# Fitting a nanobody to the helix and strand edge of a DUF600 protein

This site on a DUF600 family protein from unclassified Betaproteobacteria poses a mixed chemical problem. A helix and a neighbouring strand present hydrophobic side chains among charged ones, along with exposed backbone. A binder must cover the greasy surface while compensating the polar groups for the water they lose.

Target sequence: MQGAAAEADSAGVKAIEAIFACVAQGLPEGWQRAWVVVTEMSGTGKERTFEGRFTLSLEAAGDKRWDFVPCNARSVAEGVYGLNDFLEPEKRNWKVATLLFTPNGRFELKYDYTR

Starting nanobody (VHH) sequence: QVQLQESGGGLVQAGGSLRLSCAASGRTSSILNTGWYRQAPGKERELVATIFSNGITSYADSVRGRFTIARDNAKNTVYLQMNSLNPEDTAVYYCNAIVVRRGGLGSEEYWGQGTQVTVSS

Backbone model:
Amino acid sequence: MQGAAAEADSAGVKAIEAIFACVAQGLPEGWQRAWVVVTEMSGTGKERTFEGRFTLSLEAAGDKRWDFVPCNARSVAEGVYGLNDFLEPEKRNWKVATLLFTPNGRFELKYDYTR
Amino acid sequence: QVQLQESGGGLVQAGGSLRLSCAASGRTSSILNTGWYRQAPGKERELVATIFSNGITSYADSVRGRFTIARDNAKNTVYLQMNSLNPEDTAVYYCNAIVVRRGGLGSEEYWGQGTQVTVSS
């Protein structure tokens, strides 16, 4: 499998790997879920500012959550913003991006366009 | 889509070695990590070893020092070298891949059909 689709797949893999590598450095033994929530604070396009919040759960149900600090909070938030490269331009104006990781490397990414 | 095919299982005496192979086909450029799981009779499936596309590996405590996971990128194949086998290693071994979902960011899991490893005393 070669071509533009394979290049896009590889870029997506590398972007997620970079985010997870930094997030994982802040996670305790036994973690079961880790959330990265990036909230747009003001502006649009390149003038947007963001706040990152990082929470974890030690339970698969995820009902009890605690804050944690990744290796570099700004780098993680910027990495999540950089995932916009994989969105159609008209879908890049989200207000909240939520990235969820589990220990086996699974992840989900959700965008909320309202406040 | 990703397809996974395991091979290399079989019967071996305690103290022996086996090498399992997991050949991947399809959208292999979307694979984030590949891992081996095992399930012994009456037990839940457990993670044995994982290798990420960037080469980072992880092992369950019960196999650390005895098992080695490695990848041949040219062949899209991940290997599990199992040394110093004991009867408690008897299980069906499954290859697993976590892939980046096309059309939106998220992940999907793909599994092989499993290969039996039986370690006799």

Residues are numbered sequentially along each chain, not by an antibody scheme. All structures and binding effects here are computed rather than measured, and may be mistaken. Each trial alters the incumbent, the best design so far, and is compared with it.

## CDR3 at the strand, CDR2 at the helix

Trial 1 makes L105K in CDR3, and the variant scores about level with the starting design. The binder's leucine rests against target Leu83, Phe86 and Leu109. Lysine instead lies against target Tyr111 and forms a backbone-to-backbone hydrogen bond with Leu109, while binder Arg102 loses its salt bridge to target Asp9. Gains and losses seem to cancel, and the starting design remains the incumbent.

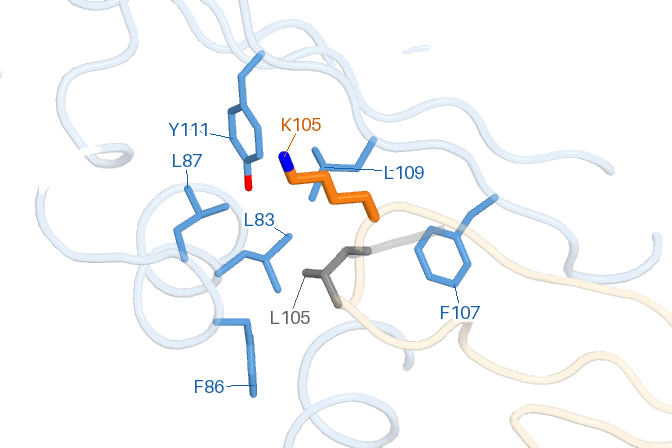
L105K is shown with the old side chain in gray, the new one in orange, and target residues including Leu83, Phe86, Leu109 and Tyr111 in blue. In every panel, a dashed line is a polar contact in that particular model; the description keeps to bonds found in a majority of the models.

Trial 2, N54G in CDR2, is predicted to boost binding. Glycine gives up the asparagine's packing against target Glu17 but keeps the backbone hydrogen bond to it. Binder Ser53 loses its own backbone bond to Glu17, while binder Phe52 now touches that glutamate and framework Leu47 reaches target Asn104. Glycine's flexibility may let the loop settle more comfortably. N54G is carried forward.

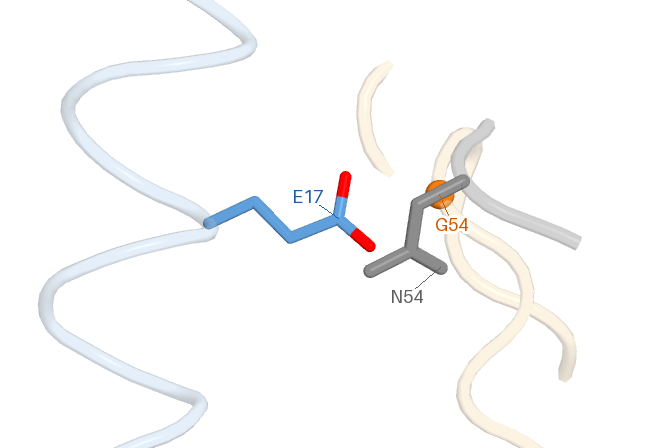
N54G is shown beside target Glu17.

Trial 3 combines I56R in CDR2 with L105K in CDR3, and the pair scores above the incumbent. Where isoleucine touches target Ala21, arginine forms a salt bridge with Glu17 on the same helix. The lysine repeats its earlier exchange of contacts. Elsewhere, binder Leu32 shifts from target Glu17 to Val13, and target Asn104 gains a hydrogen bond from binder Asn33 but loses contact with framework Tyr37 and Leu47.

Since L105K alone changes little in the starting design, the new salt bridge is a plausible explanation, although I56R is never tested separately. Both substitutions are kept.

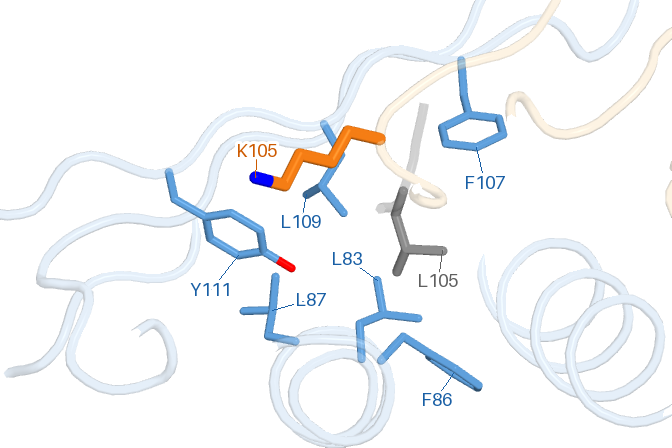
L105K is shown among target Leu83, Phe86, Leu87, Phe107, Leu109 and Tyr111.

## CDR1 between the target's loop and helix

Trial 4 introduces N33S in CDR1, and the variant is predicted to bind more tightly. Both side chains hydrogen-bond to the backbone of target Asn104, so the differences lie nearby. Binder Tyr37 recovers its bond to Asn104, and binder Leu32 trades target Val13 for Glu17 and Gly105. The shorter serine may let its neighbours fit more closely against this loop. N33S joins the incumbent.

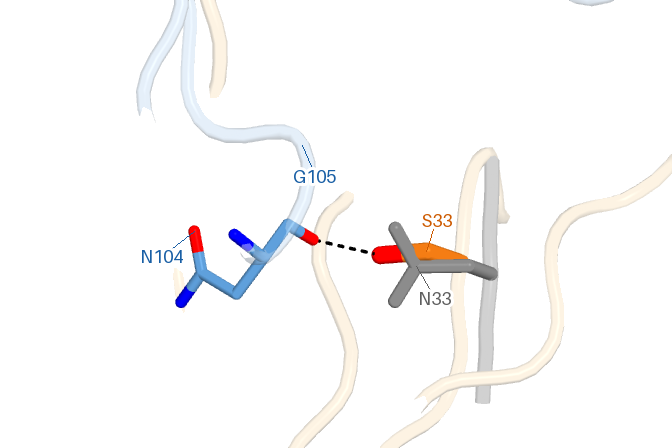
N33S is shown next to target Asn104 and Gly105.

Trial 5, S30A in CDR1, leaves predicted binding essentially unchanged. Alanine sits against target Asp9 as serine does, which suggests that the hydroxyl adds little. The incumbent keeps its serine.

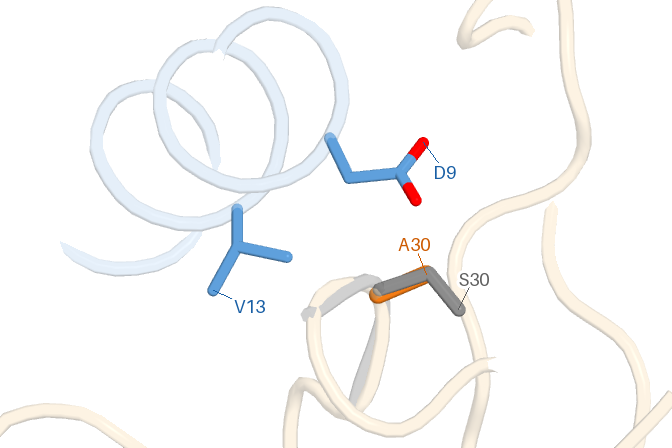
S30A is shown with target Asp9 and Val13.

Trial 6 tries S30N, which scores about the same as the incumbent. Asparagine also leans on target Asp9, and a hydrogen bond from binder Glu109 to target Asn104 disappears at no evident cost. The larger polar group seems to find nothing extra to grip, and it is not adopted.

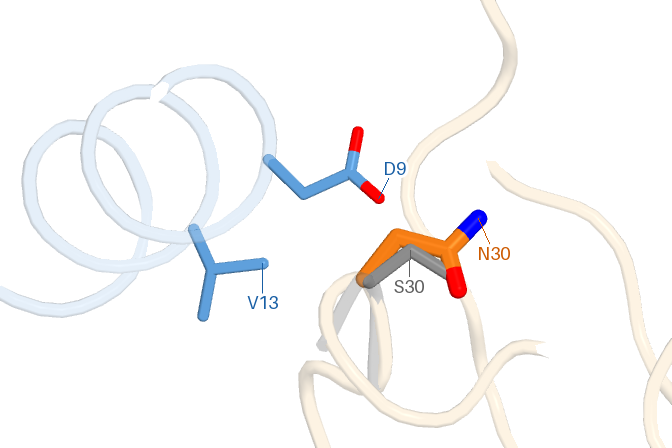
S30N is shown near target Asp9 and Val13.

Trial 7 places S29K in CDR1, with no appreciable effect on predicted binding. Serine touches target Ala6 and hydrogen-bonds to Asp9, whereas lysine only grazes this stretch of helix. It forms no salt bridge, a reminder that nearby opposite charges need not pair. The incumbent stands.

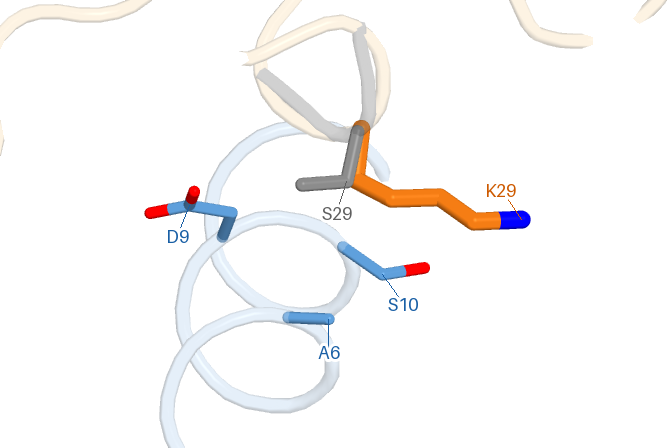
S29K is shown alongside target Ala6, Asp9 and Ser10.

## CDR3 and CDR1 across the strand and helix

Trial 8 pairs V100P with R101D in CDR3, and the variant is predicted to bind more weakly. Proline preserves the valine's contacts with target Val13 and Phe107. Aspartate loses the arginine's salt bridge to target Glu108 and finds no stable partner. Binder Ser29 also lets go of target Ala6 and Asp9, and binder Leu32 leaves target Gly105. Charge reversal near a glutamate could be responsible, as could proline's constraint on the backbone. Neither substitution is retained.

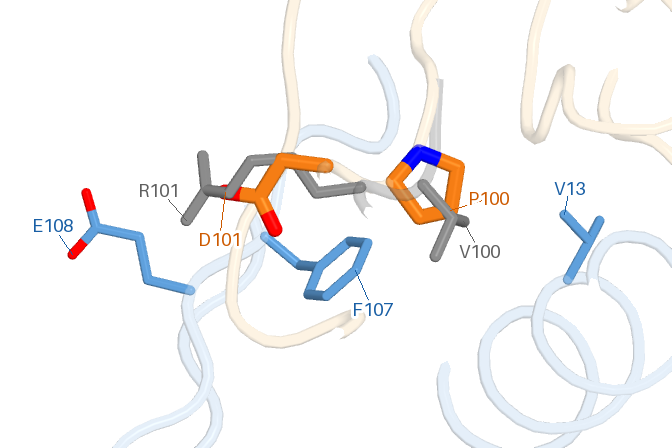
V100P and R101D are shown with target Val13, Phe107 and Glu108.

Trial 9 joins S30V in CDR1 to E109A in CDR3, and scores far below the incumbent. Valine still contacts target Asp9. Alanine, however, merely brushes target Arg106, giving up the glutamate's salt bridge and packing there, along with its hydrogen bond to target Asn104. CDR2 also rearranges: binder Arg56 loses its salt bridge to target Glu17 and moves from Ala21 to Phe20, while binder Ser53 and Gly54 gain hydrogen bonds to Glu17.

The lost charge pairs offer a reasonable explanation, but a cost from the branched valine cannot be excluded. Both substitutions are dropped.

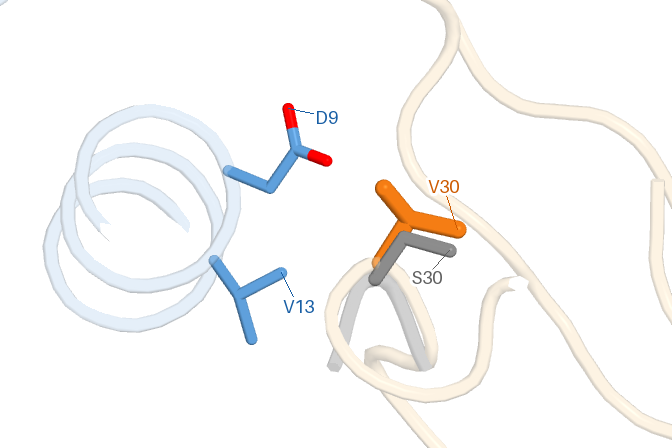
S30V is shown beside target Asp9 and Val13.

Trial 10 makes I31V in CDR1, and predicted binding holds steady. Either side chain only skims target Val13, so removing a methyl group probably costs the interface little. Isoleucine stays.

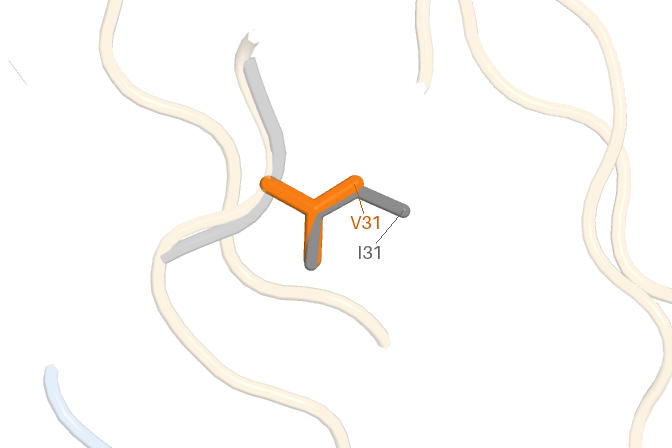
I31V is shown with no target residue close enough to be drawn.

Trial 11, G106R in CDR3, scores on a par with the incumbent. Like the glycine, the binder's new arginine makes only glancing contact with target Phe107 and Glu108, without a salt bridge. Binder Arg27 gains packing against target Asp9, and binder Lys105 against target Leu109, to no apparent advantage. The substitution is left behind.

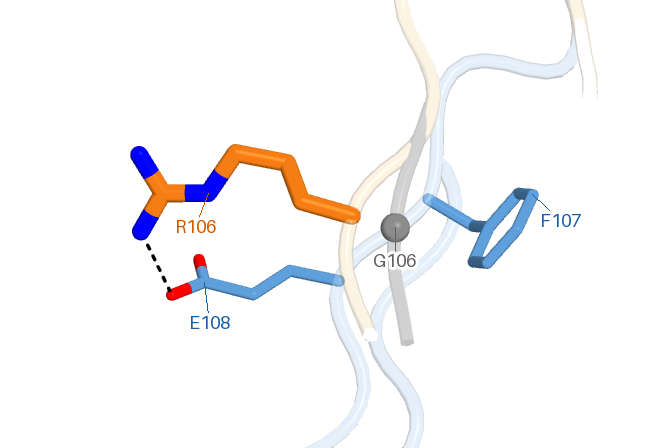
G106R is shown near target Phe107 and Glu108.

## The CDRs around target Asn104 to Phe107

Trial 12 puts I98H into CDR3 and is predicted to diminish binding. Histidine covers target Asn104, Gly105 and Arg106 as isoleucine does, and adds a hydrogen bond to Asn104. Meanwhile binder Glu109 loses its bond to Asn104 and its packing against Arg106, and binder Leu47 leaves target Pro103. The polar ring may be costlier to bury or may crowd its neighbours, outweighing the new bond. The incumbent is unchanged.

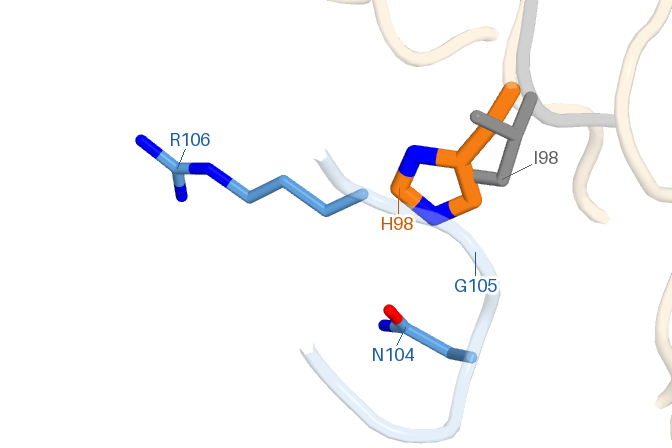
I98H is shown against target Asn104, Gly105 and Arg106.

Trial 13 combines L32D in CDR1 with S53F in CDR2, and the variant is predicted to bind far worse. In the incumbent, the leucine nestles among target Ile16, Glu17, Gly105 and Phe107, while the serine scarcely reaches Val13 and Glu17. The variant cannot be placed reliably, so its contacts are unknown. A carboxylate would probably suit this greasy, partly acidic patch poorly, and phenylalanine may be too bulky for the serine's place. The pair is discarded.

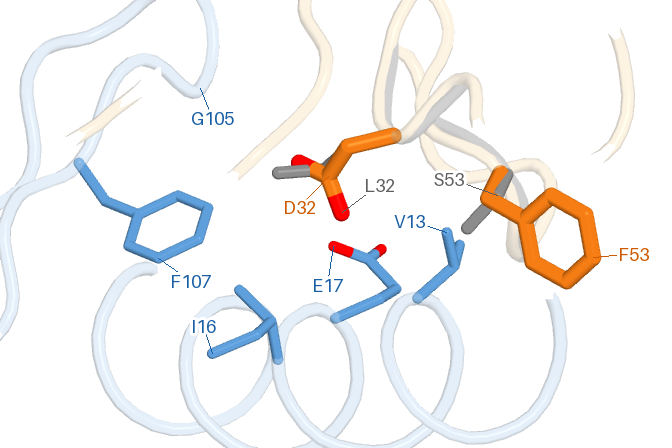
L32D and S53F are overlaid on the earlier design's pose, with target Val13, Ile16, Glu17, Gly105 and Phe107.

Trial 14 makes F52N in CDR2 and I98Q in CDR3, and the result scores far below the incumbent. The phenylalanine spans target Glu17, Phe20, Asn104 and Gly105, and the isoleucine covers Asn104 through Arg106. No trustworthy bound arrangement emerges for the variant. Replacing both with polar amides plausibly removes much of the hydrophobic burial, though their shares cannot be separated. Neither is carried forward.

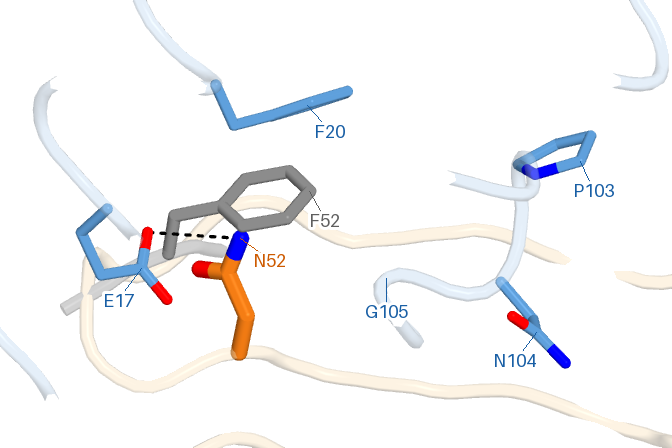
F52N is shown with target Glu17, Phe20, Pro103, Asn104 and Gly105.

Trial 15, F52P in CDR2 with S107Y in CDR3, is predicted to bind much more weakly. In the incumbent, binder Ser107 lies against target Phe107 and hydrogen-bonds to its backbone through both main chain and hydroxyl. Tyrosine is probably too long to reproduce that geometry, while proline removes the aromatic ring of binder Phe52 and may distort CDR2. The variant's position is too uncertain for contacts to settle the cause, and the incumbent remains.

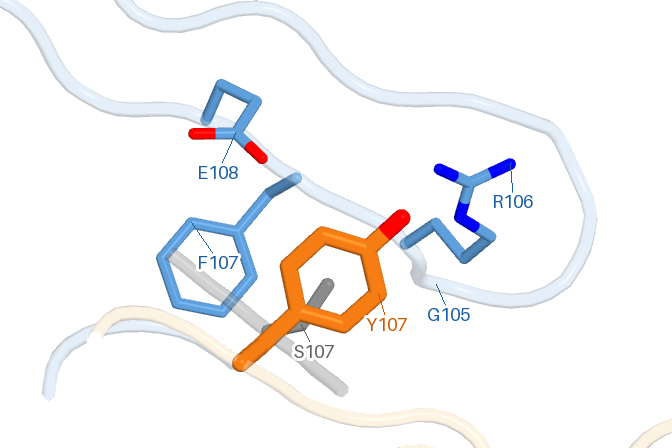
S107Y is overlaid on the earlier design's pose, beside target Gly105, Arg106, Phe107 and Glu108.

Trial 16 makes E109D in CDR3, and the variant is predicted to bind about equally well. The shorter aspartate keeps the salt bridge to target Arg106 but loses the packing there and the hydrogen bond to target Asn104. Read alongside trial 9, this suggests that charge matters more than reach at this position. Glutamate is retained.

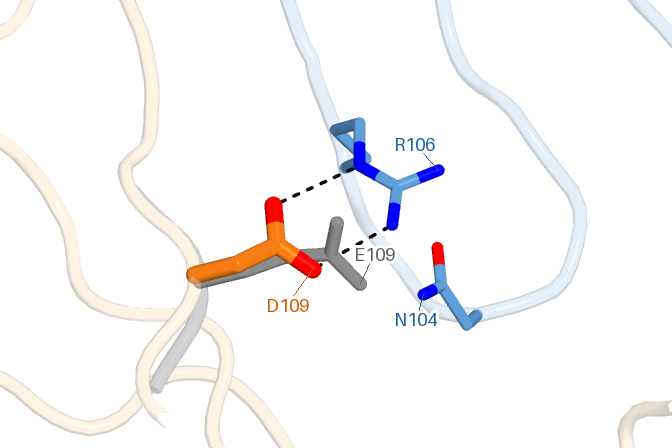
E109D is shown with target Asn104 and Arg106.

## The interface as a whole

The best design overall is the incumbent from trial 4, carrying N33S, N54G, I56R and L105K. It is predicted to bind far better than the starting nanobody, and its interface is modelled with confidence.

Final sequence: QVQLQESGGGLVQAGGSLRLSCAASGRTSSILSTGWYRQAPGKERELVATIFSGGRTSYADSVRGRFTIARDNAKNTVYLQMNSLNPEDTAVYYCNAIVVRRGGKGSEEYWGQGTQVTVSS

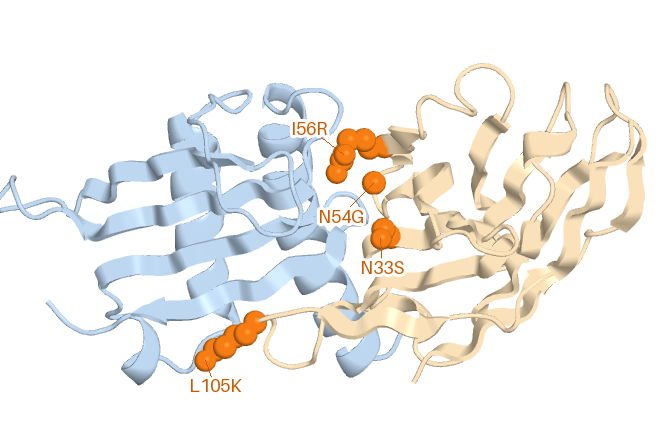
The final complex is shown with the target in pale blue, the binder in pale orange, and side chains that differ from the start as orange spheres.

The predictions favor a hydrophobic centre, with binder Leu32, Phe52, Ile98 and Val100 covering the target's helix, loop and strand. Of these, only Ile98 is changed alone, so the case for the others rests on contacts and paired substitutions. Beside that centre, the predictions favor small residues: serine at binder position 33, glycine at 54 and, less certainly, serine at 107 against the strand's backbone.

Around the rim, they favor charges that reach a partner: binder Arg56 with target Glu17, binder Arg101 with target Glu108, and either acidic residue at binder position 109 with target Arg106. Binder positions 29, 30, 31, 105 and 106 tolerate the single substitutions tried, with no clear gain from added positive charge. The changes to avoid, as far as the predictions show, are polar or charged groups in the hydrophobic centre and combinations that break those rim salt bridges, put proline at contact positions or replace small interface serines with bulky rings.